Substitutions in a nanobody against aspartate 1-decarboxylase

The target is aspartate 1-decarboxylase from Bacteroidota, an enzyme that makes beta-alanine for pantothenate synthesis.

Target sequence: MHHNILKAKIHTVRVTEANVKYKGSITIDEDLLDAAKIKKYEQLYINNASNGSRIMTYVLPGKRGSGEVCMNGGAALHAKEGDIVHVLAFCSLSDEELDKHIPLVVFTDENNHIESIEEYL

The binder is a nanobody (VHH) with this starting sequence: QLQLVESGGGLVQAGGSLRLSCTASGSAENMGWFRQGPGKEREFVAVIFFVTGRQYYVDSVKGRFTISRDNAKNTLYLQMNSLKSEDTAVYYCAARVRHLGGSKTYWGKGTRVTVSS

Backbone model:
């Protein structure tokens, strides 16, 4: 049996831009993606703690070290600059894989740079 | 207040090695290394999780750097091998500590590493 399980969370990042005219759906500083082990084009859920919106989208890598979190195209309708969002990545695991699985949480500072990476035990 | 003191920085030729140390004045949930190159933002390098013993590295240092700790001495290490000019930075020790109201990150003052060609 396979289960959809939390793989990683990027906790409390600030939206740096929202623009309906940009292509893609969400652009995130690649340093954050690497820390969370999130790949280019991976499916993500974005929970907006500022307005309660929850969307599903895919990710594009942003400039390393920029702190960029940009909501593009249709995703921009669900957030604005300055909103606080949580980025959730999920994976499909077998029953056997669950025993060894530990999700990661990436915490960021006020500029969206990595402050800590933690195991979600 | 947690105090973190880094040491072991210096000047080294490309291809060489250094070992950084960080002594903590108290307990933490995890500890790690960050670095800040000239004109750049601080970046994550490595973390060790105290409960599981697992280690995570930024891709650019995998296979070259090894994070470890000595629990008896309350000391974190970073063994840096096959150093490149791109590794030139001030290296900071960081510790995550649980307090009432949530966890906080404490930082050392840093130790400078310069890799010459």
């Amino acid at each position: 049996m396979h289960h959809n399980i939390l793989k990683a969370k990027i906790h409390t990042v600030r939206v740096t831009e929202a623009n309906v005219k940009y292509k893609g759906s969400i652009t995130i500083d690649e340093d954050l993606l690497d820390a969370a082990k999130i790949k280019k084009y991976e499916q993500l859920y974005i929970n907006n703690a500022s307005n309660g919106s929850r969307i599903m989208t895919y990710v594009l890598p942003g400039k390393r070290g920029s702190g960029e979190v940009c909501m593009n195209g249709g995703a921009a309708l669900h957030a604005k600059e300055g909103d606080i969002v949580h980025v959730l990545a999920f994976c499909s695991l077998s029953d056997e894989e669950l025993d060894k699985h530990i999700p990661l949480v990436v915490f960021t500072d006020e500029n969206n740079h990595i402050e800590s990476i933690e195991e979600y035990l | 207040q947690l105090q973190l003191v880094e040491s072991g920085g210096g000047l080294v030729q490309a291809g060489g090695s250094l070992r950084l140390s960080c002594t903590a004045s108290g307990s933490a949930e995890n500890m790690g290394w960050f670095r800040q190159g000239p004109g750049k933002e601080r970046e994550f390098v490595a973390v060790i999780f105290f409960v599981t013993g697992r280690q995570y590295y930024v891709d650019s240092v995998k296979g070259r750097f090894t994070i470890s700790r000595d629990n008896a001495k309350n000391t974190l290490y970073l063994q840096m091998n096959s150093l490149k000019s791109e590794d030139t930075a001030v290296y900071y020790c960081a510790a995550r500590v649980r307090h009432l109201g949530g966890s906080k990150t404490y930082w050392g003052k840093g130790t400078r590493v310069t890799v010459s060609s």

The site centers on a strand near the target's C-terminus, where the acidic Glu115, Glu118 and Glu119 lie among the hydrophobic Leu104, Ile114, Ile117 and Leu121. Numbering runs sequentially along each chain and follows no antibody scheme. All structures and binding outcomes here come from computation, and none has been measured.

In the starting model, the binder's Phe44, Phe49, Val51 and Tyr56 cover the hydrophobic residues, while its Thr52, Arg96 and Thr105 make polar contacts with the glutamates. Each mutant is built on and compared with the template, meaning the best design so far.

G102D is predicted to be tolerated, with no real gain or loss. Neither glycine nor aspartate at this CDR3 position keeps a contact with the target, which probably explains why the added charge matters so little. The template keeps Gly102.

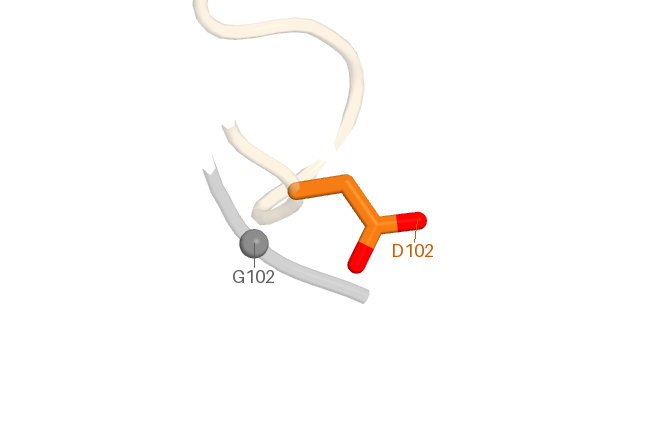
G102D, with the old residue in gray and the new in orange; target residues, blue in close-ups, are too distant to be drawn here. In every panel, a dashed line is a polar contact in that particular model; the description keeps to bonds found in a majority of the models.

V51Y+R54Q+T105D is predicted to be severely damaging. In the template, Val51 rests against the target's Leu121, Arg54 grazes the surface, and Thr105 hydrogen-bonds to the target's Glu115. The mutant cannot be placed reliably. An aspartate beside Glu115 could be repelled, but the three effects cannot be separated.

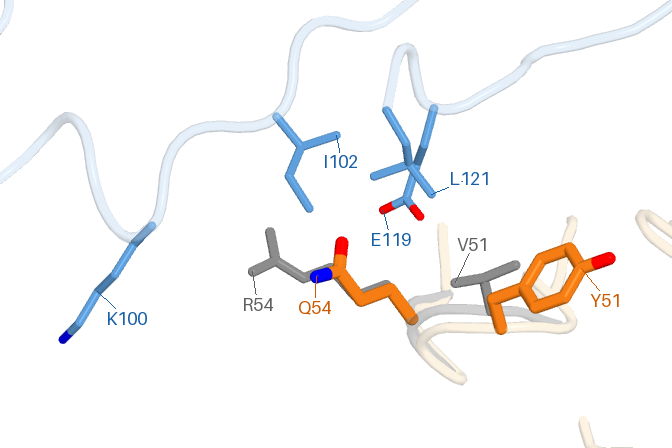
V51Y and R54Q, overlaid on the template's pose, near target Lys100, Ile102, Glu119 and Leu121.

F49K+T52S+T105H is also predicted to be highly damaging. The binder's Phe49 lies across target Leu104 and Ile117 through Glu119, while its Thr52 and Thr105 hydrogen-bond to Glu119 and Glu115, respectively. All three contact residues change together, and no dependable complex emerges to show which matters most.

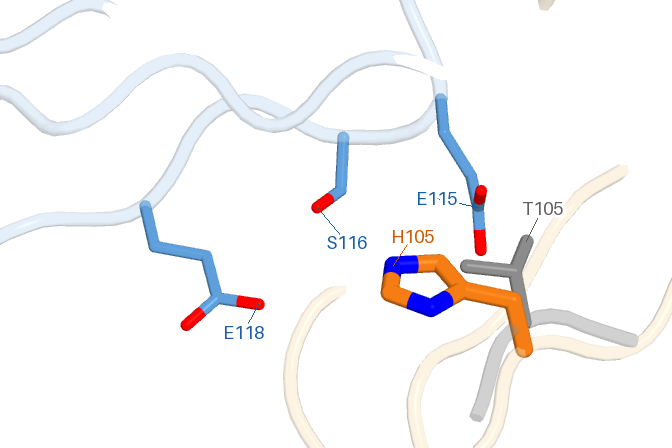
T105H, overlaid on the template's pose, beside target Glu115, Ser116 and Glu118.

For F49P+R54S+R96L, the prediction is heavy damage. Leucine cannot replace the salt bridges from the binder's Arg96 to target Glu115 and Glu118, and proline at 49 removes the aromatic ring and may distort the binder's strand. Either could explain why the mutant finds no convincing position on the target.

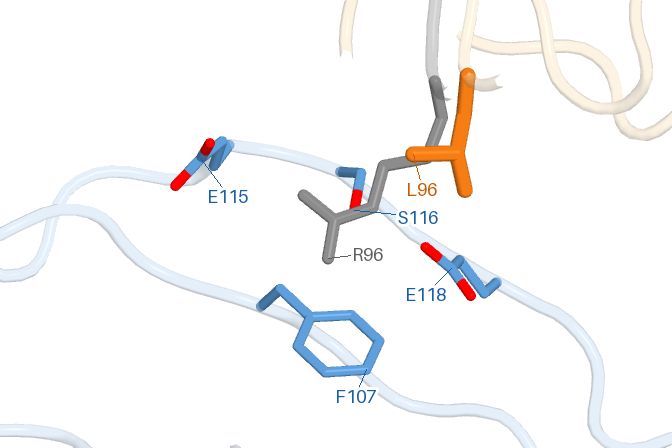
R96L with target Phe107, Glu115, Ser116 and Glu118.

R54Y alone is predicted to be strongly damaging. The binder's Arg54 only brushes target Lys100, Ile102 and Glu119, yet with tyrosine the binding mode becomes uncertain. Such light contacts do not explain so large a loss.

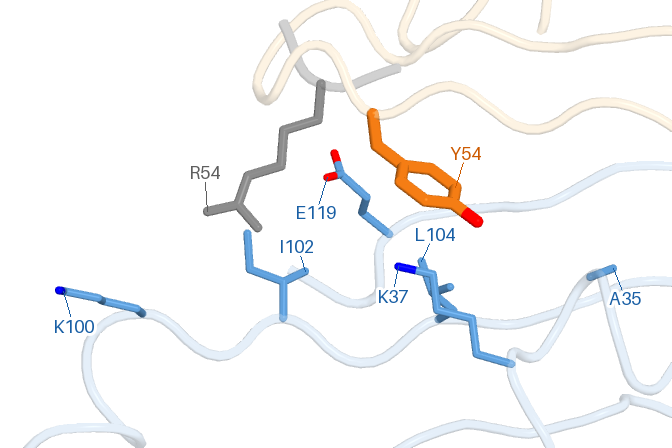
R54Y among target Lys37, Lys100, Ile102, Leu104 and Glu119.

F49R is predicted to be very damaging. Where phenylalanine covers the target's Leu104 and Ile117, arginine yields no trustworthy complex. A positive charge might seem suited to the nearby glutamates, but this position appears to need a nonpolar side chain.

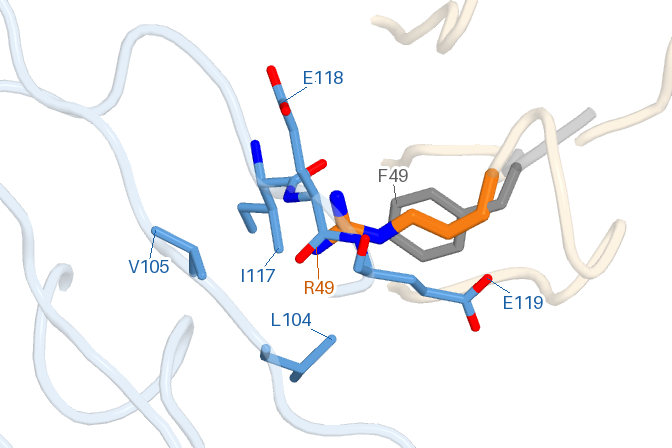
F49R, overlaid on the template's pose, against target Leu104, Ile117, Glu118 and Glu119.

T105K is predicted to do severe damage. The binder's Thr105 sits against target Glu115 and hydrogen-bonds to it. Lysine could in principle form a salt bridge there, but the mutant has no well-defined placement, perhaps because the long side chain does not fit where threonine does.

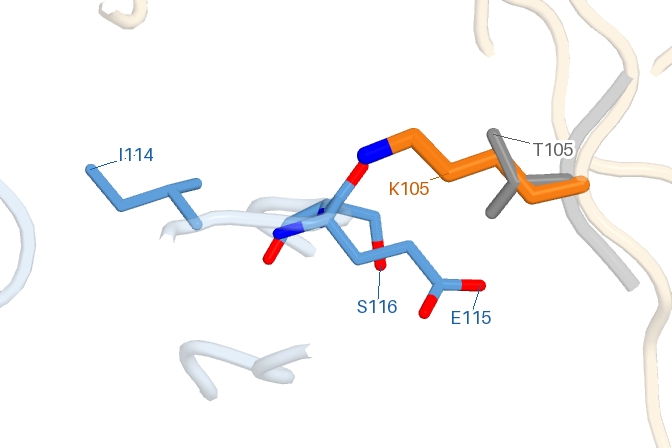
T105K, overlaid on the template's pose, beside target Ile114, Glu115 and Ser116.

F49I is predicted to be advantageous. Phenylalanine touches target Leu104, Ile117, Glu118 and Glu119, whereas isoleucine keeps only Glu119. Elsewhere, the binder's Tyr56 gains packing and a hydrogen bond with Glu119, and its Phe34 loses contact with target Ile114. A smaller side chain that is still hydrophobic may let its neighbors settle more favorably. This mutant becomes the template.

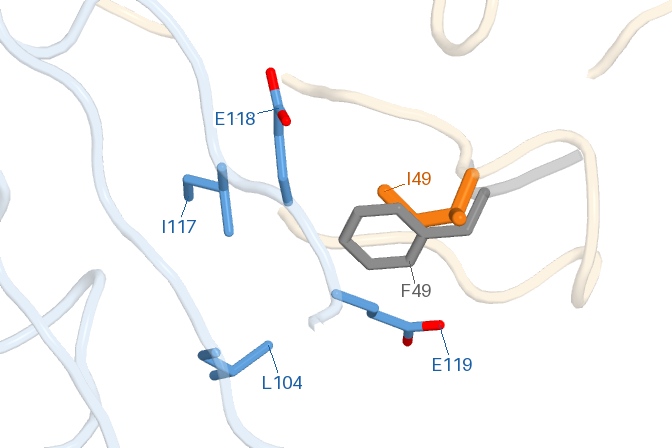
F49I with target Leu104, Ile117, Glu118 and Glu119.

I49H is predicted to be highly damaging. Isoleucine's contact with target Glu119 gives way to a complex that cannot be modelled with confidence. Since the larger phenylalanine is accepted here, histidine's polarity is a likelier cause than its size.

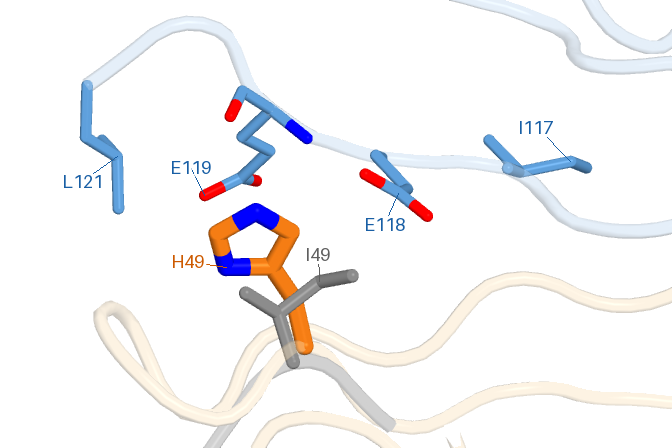
I49H, overlaid on the template's pose, near target Ile117, Glu118, Glu119 and Leu121.

Y56N is predicted to be severely damaging as well. The binder's Tyr56 lies against target Lys37, Leu104 and Glu119 and hydrogen-bonds to the last. Asparagine is probably too short to do both jobs, and the mutant's position on the target is left unresolved.

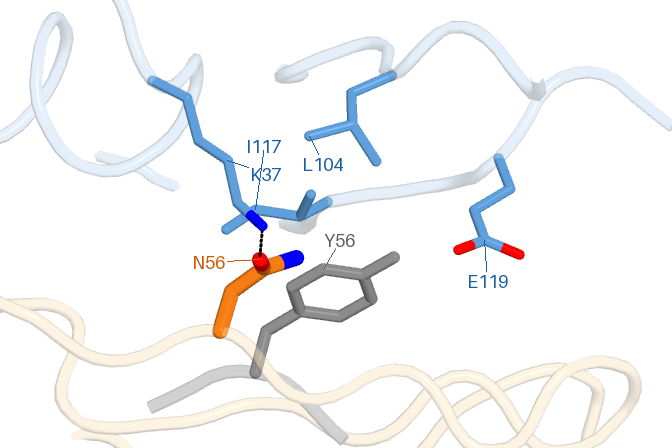
Y56N with target Lys37, Leu104, Ile117 and Glu119.

R54N is predicted to be advantageous. In the current template, the binder's Arg54 forms a salt bridge with target Glu119. Asparagine exchanges it for a hydrogen bond and stays in contact with the same residue. A short amide has less flexibility to lose on binding, which may outweigh the lost charge pair. The template now carries F49I+R54N.

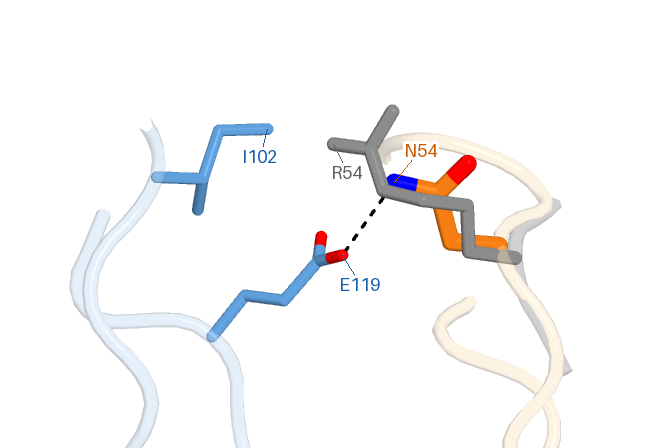
R54N beside target Ile102 and Glu119.

V51E is predicted to be tolerated. The binder's Val51 has no persistent contact in this template, while glutamate reaches the target's Leu121. The added contact brings no clear benefit, so valine stays.

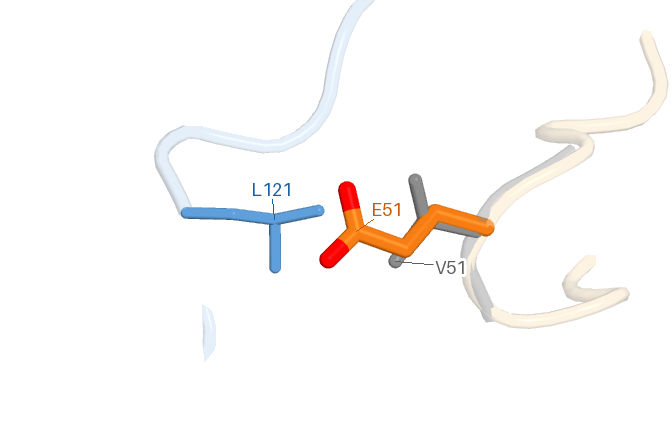
V51E next to target Leu121.

N30Q is likewise predicted to be tolerated, leaving the design about level. The binder's Asn30 hardly reaches the target, whereas the longer glutamine hydrogen-bonds to Glu118 and to the backbone of Ile117. Other contacts shift both ways: binder Glu41 gains a hydrogen bond to target His113, for example, while binder Thr105 loses its bond to Glu115. These changes may cancel, and the template is unchanged.

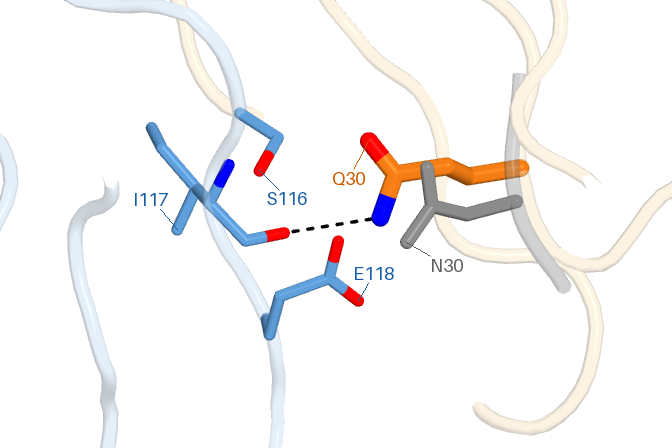
N30Q along target Ser116, Ile117 and Glu118.

E29H+N30W+N54R is predicted to be strongly damaging. It removes the binder's Glu29 from beside the like-charged target Glu118, puts a bulky ring at 30, and gives up the hydrogen bond from Asn54 to target Glu119. No reliable complex results. Undoing R54N may contribute, as may crowding by tryptophan, but neither is isolated here.

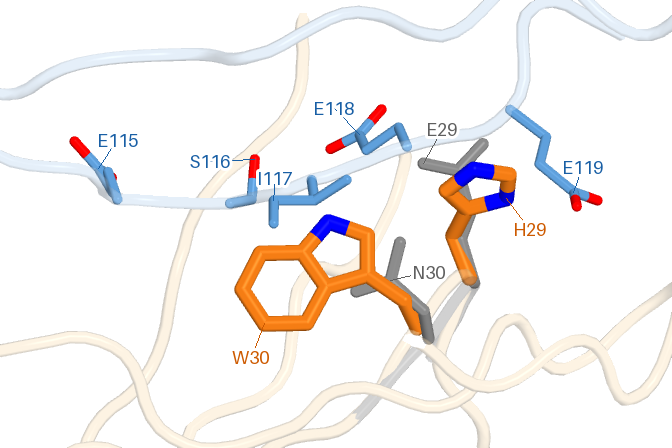
E29H and N30W, overlaid on the template's pose, along target Glu115 through Glu119.

N54K is predicted to be very damaging. Lysine still touches target Glu119 but loses asparagine's hydrogen bond and forms no salt bridge in its place. New contacts from binder Glu41 to target His113 and from binder Tyr56 to target Ile117 do not compensate. A well-placed polar group seems to matter more here than positive charge.

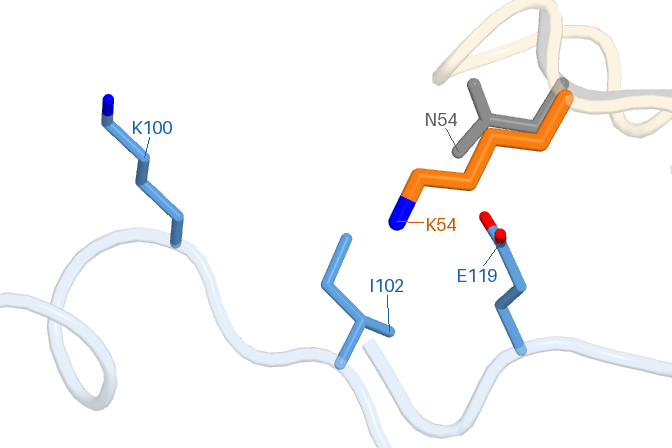
N54K with target Lys100, Ile102 and Glu119.

For V47L+I49R+Y56K, severe damage is predicted. The binder's Val47 only skims target Ile117, but Ile49 and Tyr56 both engage Glu119, and Tyr56 also covers Leu104. The mutant has no credible bound arrangement. This agrees with the single substitutions F49R and Y56N, although blame cannot be apportioned.

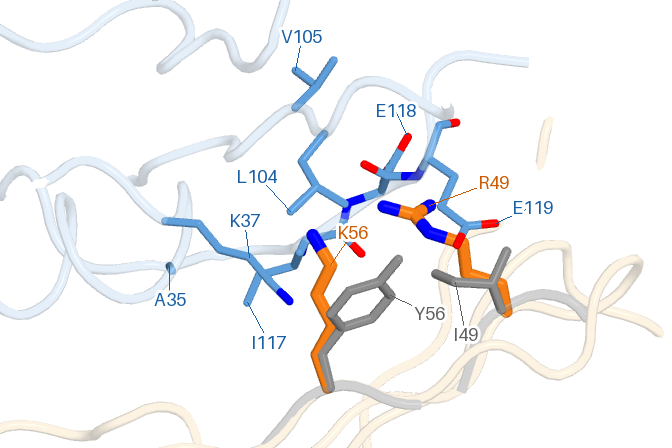
Y56K and I49R, overlaid on the template's pose, near target Lys37, Leu104, Ile117 and Glu119.

I49M is predicted to be tolerated. Methionine keeps the contact with target Glu119 and adds one with Glu118, supporting the idea that this position accepts nonpolar side chains of several shapes. With no clear gain, the template retains isoleucine.

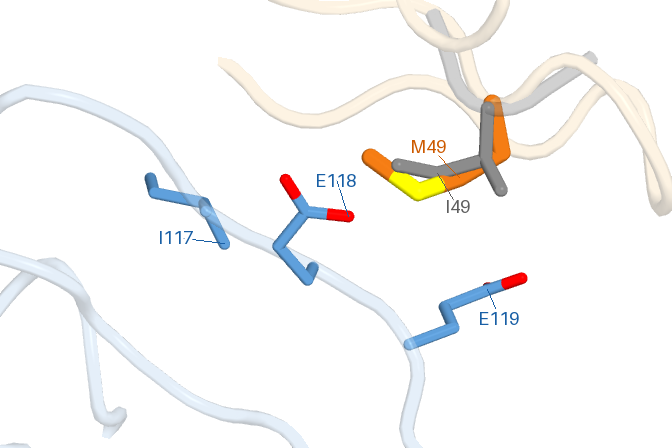
I49M against target Ile117, Glu118 and Glu119.

E29Y+N30Q+V51E is predicted to be advantageous. The binder's Tyr29 replaces a negative charge near target Glu118 with packing and a hydrogen bond. Gln30 again bonds to Glu118 and the Ile117 backbone, and Glu51 meets Leu121. The binder's Glu41, Tyr56 and Asp59 gain contacts with target His113, Ile117 and Arg64, respectively, while its Arg96 and Thr105 let go of Glu115. Because N30Q and V51E are each neutral on this template, E29Y is the likely difference, though it may depend on the other two. All three are kept.

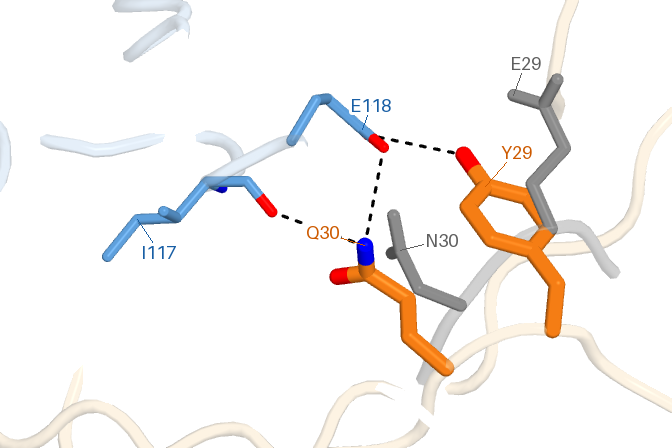
N30Q and E29Y with target Ile117 and Glu118.

The best design overall is therefore E29Y+N30Q+F49I+V51E+R54N. It is predicted to bind far better than the starting nanobody, and its interface is modelled with confidence.

Final sequence: QLQLVESGGGLVQAGGSLRLSCTASGSAYQMGWFRQGPGKEREFVAVIIFETGNQYYVDSVKGRFTISRDNAKNTLYLQMNSLKSEDTAVYYCAARVRHLGGSKTYWGKGTRVTVSS

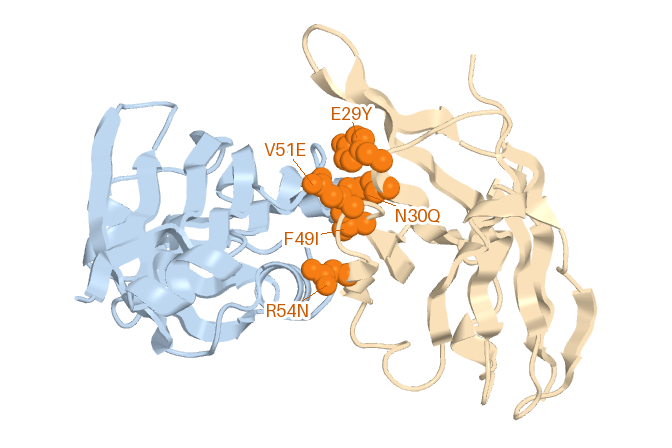
The whole final complex, with the target in pale blue, the binder in pale orange and the side chains that differ from the start as orange spheres.

The predictions favor a binder that surrounds the target's Glu118 and Glu119 with well-placed hydrogen-bond donors. Glu118 is served by the binder's Tyr29, Gln30 and salt-bridging Arg96, and Glu119 by its Thr52, Asn54 and Tyr56. Alongside them, the models favor a nonpolar residue at binder position 49, preferably isoleucine or methionine, with the rings of Phe44 and Tyr56 covering the target's Leu104, Ile114 and Ile117. Binder positions 51 and 102 each accept an acidic residue.

The predictions argue against adding positive charge simply because the site is acidic: arginine at binder position 49 and lysine at 54 or 105 are each predicted to be severely damaging. They also disfavor histidine at 49, tyrosine at 54, and shortening Tyr56 to asparagine. On this surface, the reach and placement of a side chain appear to count for more than its charge or the number of contacts it makes.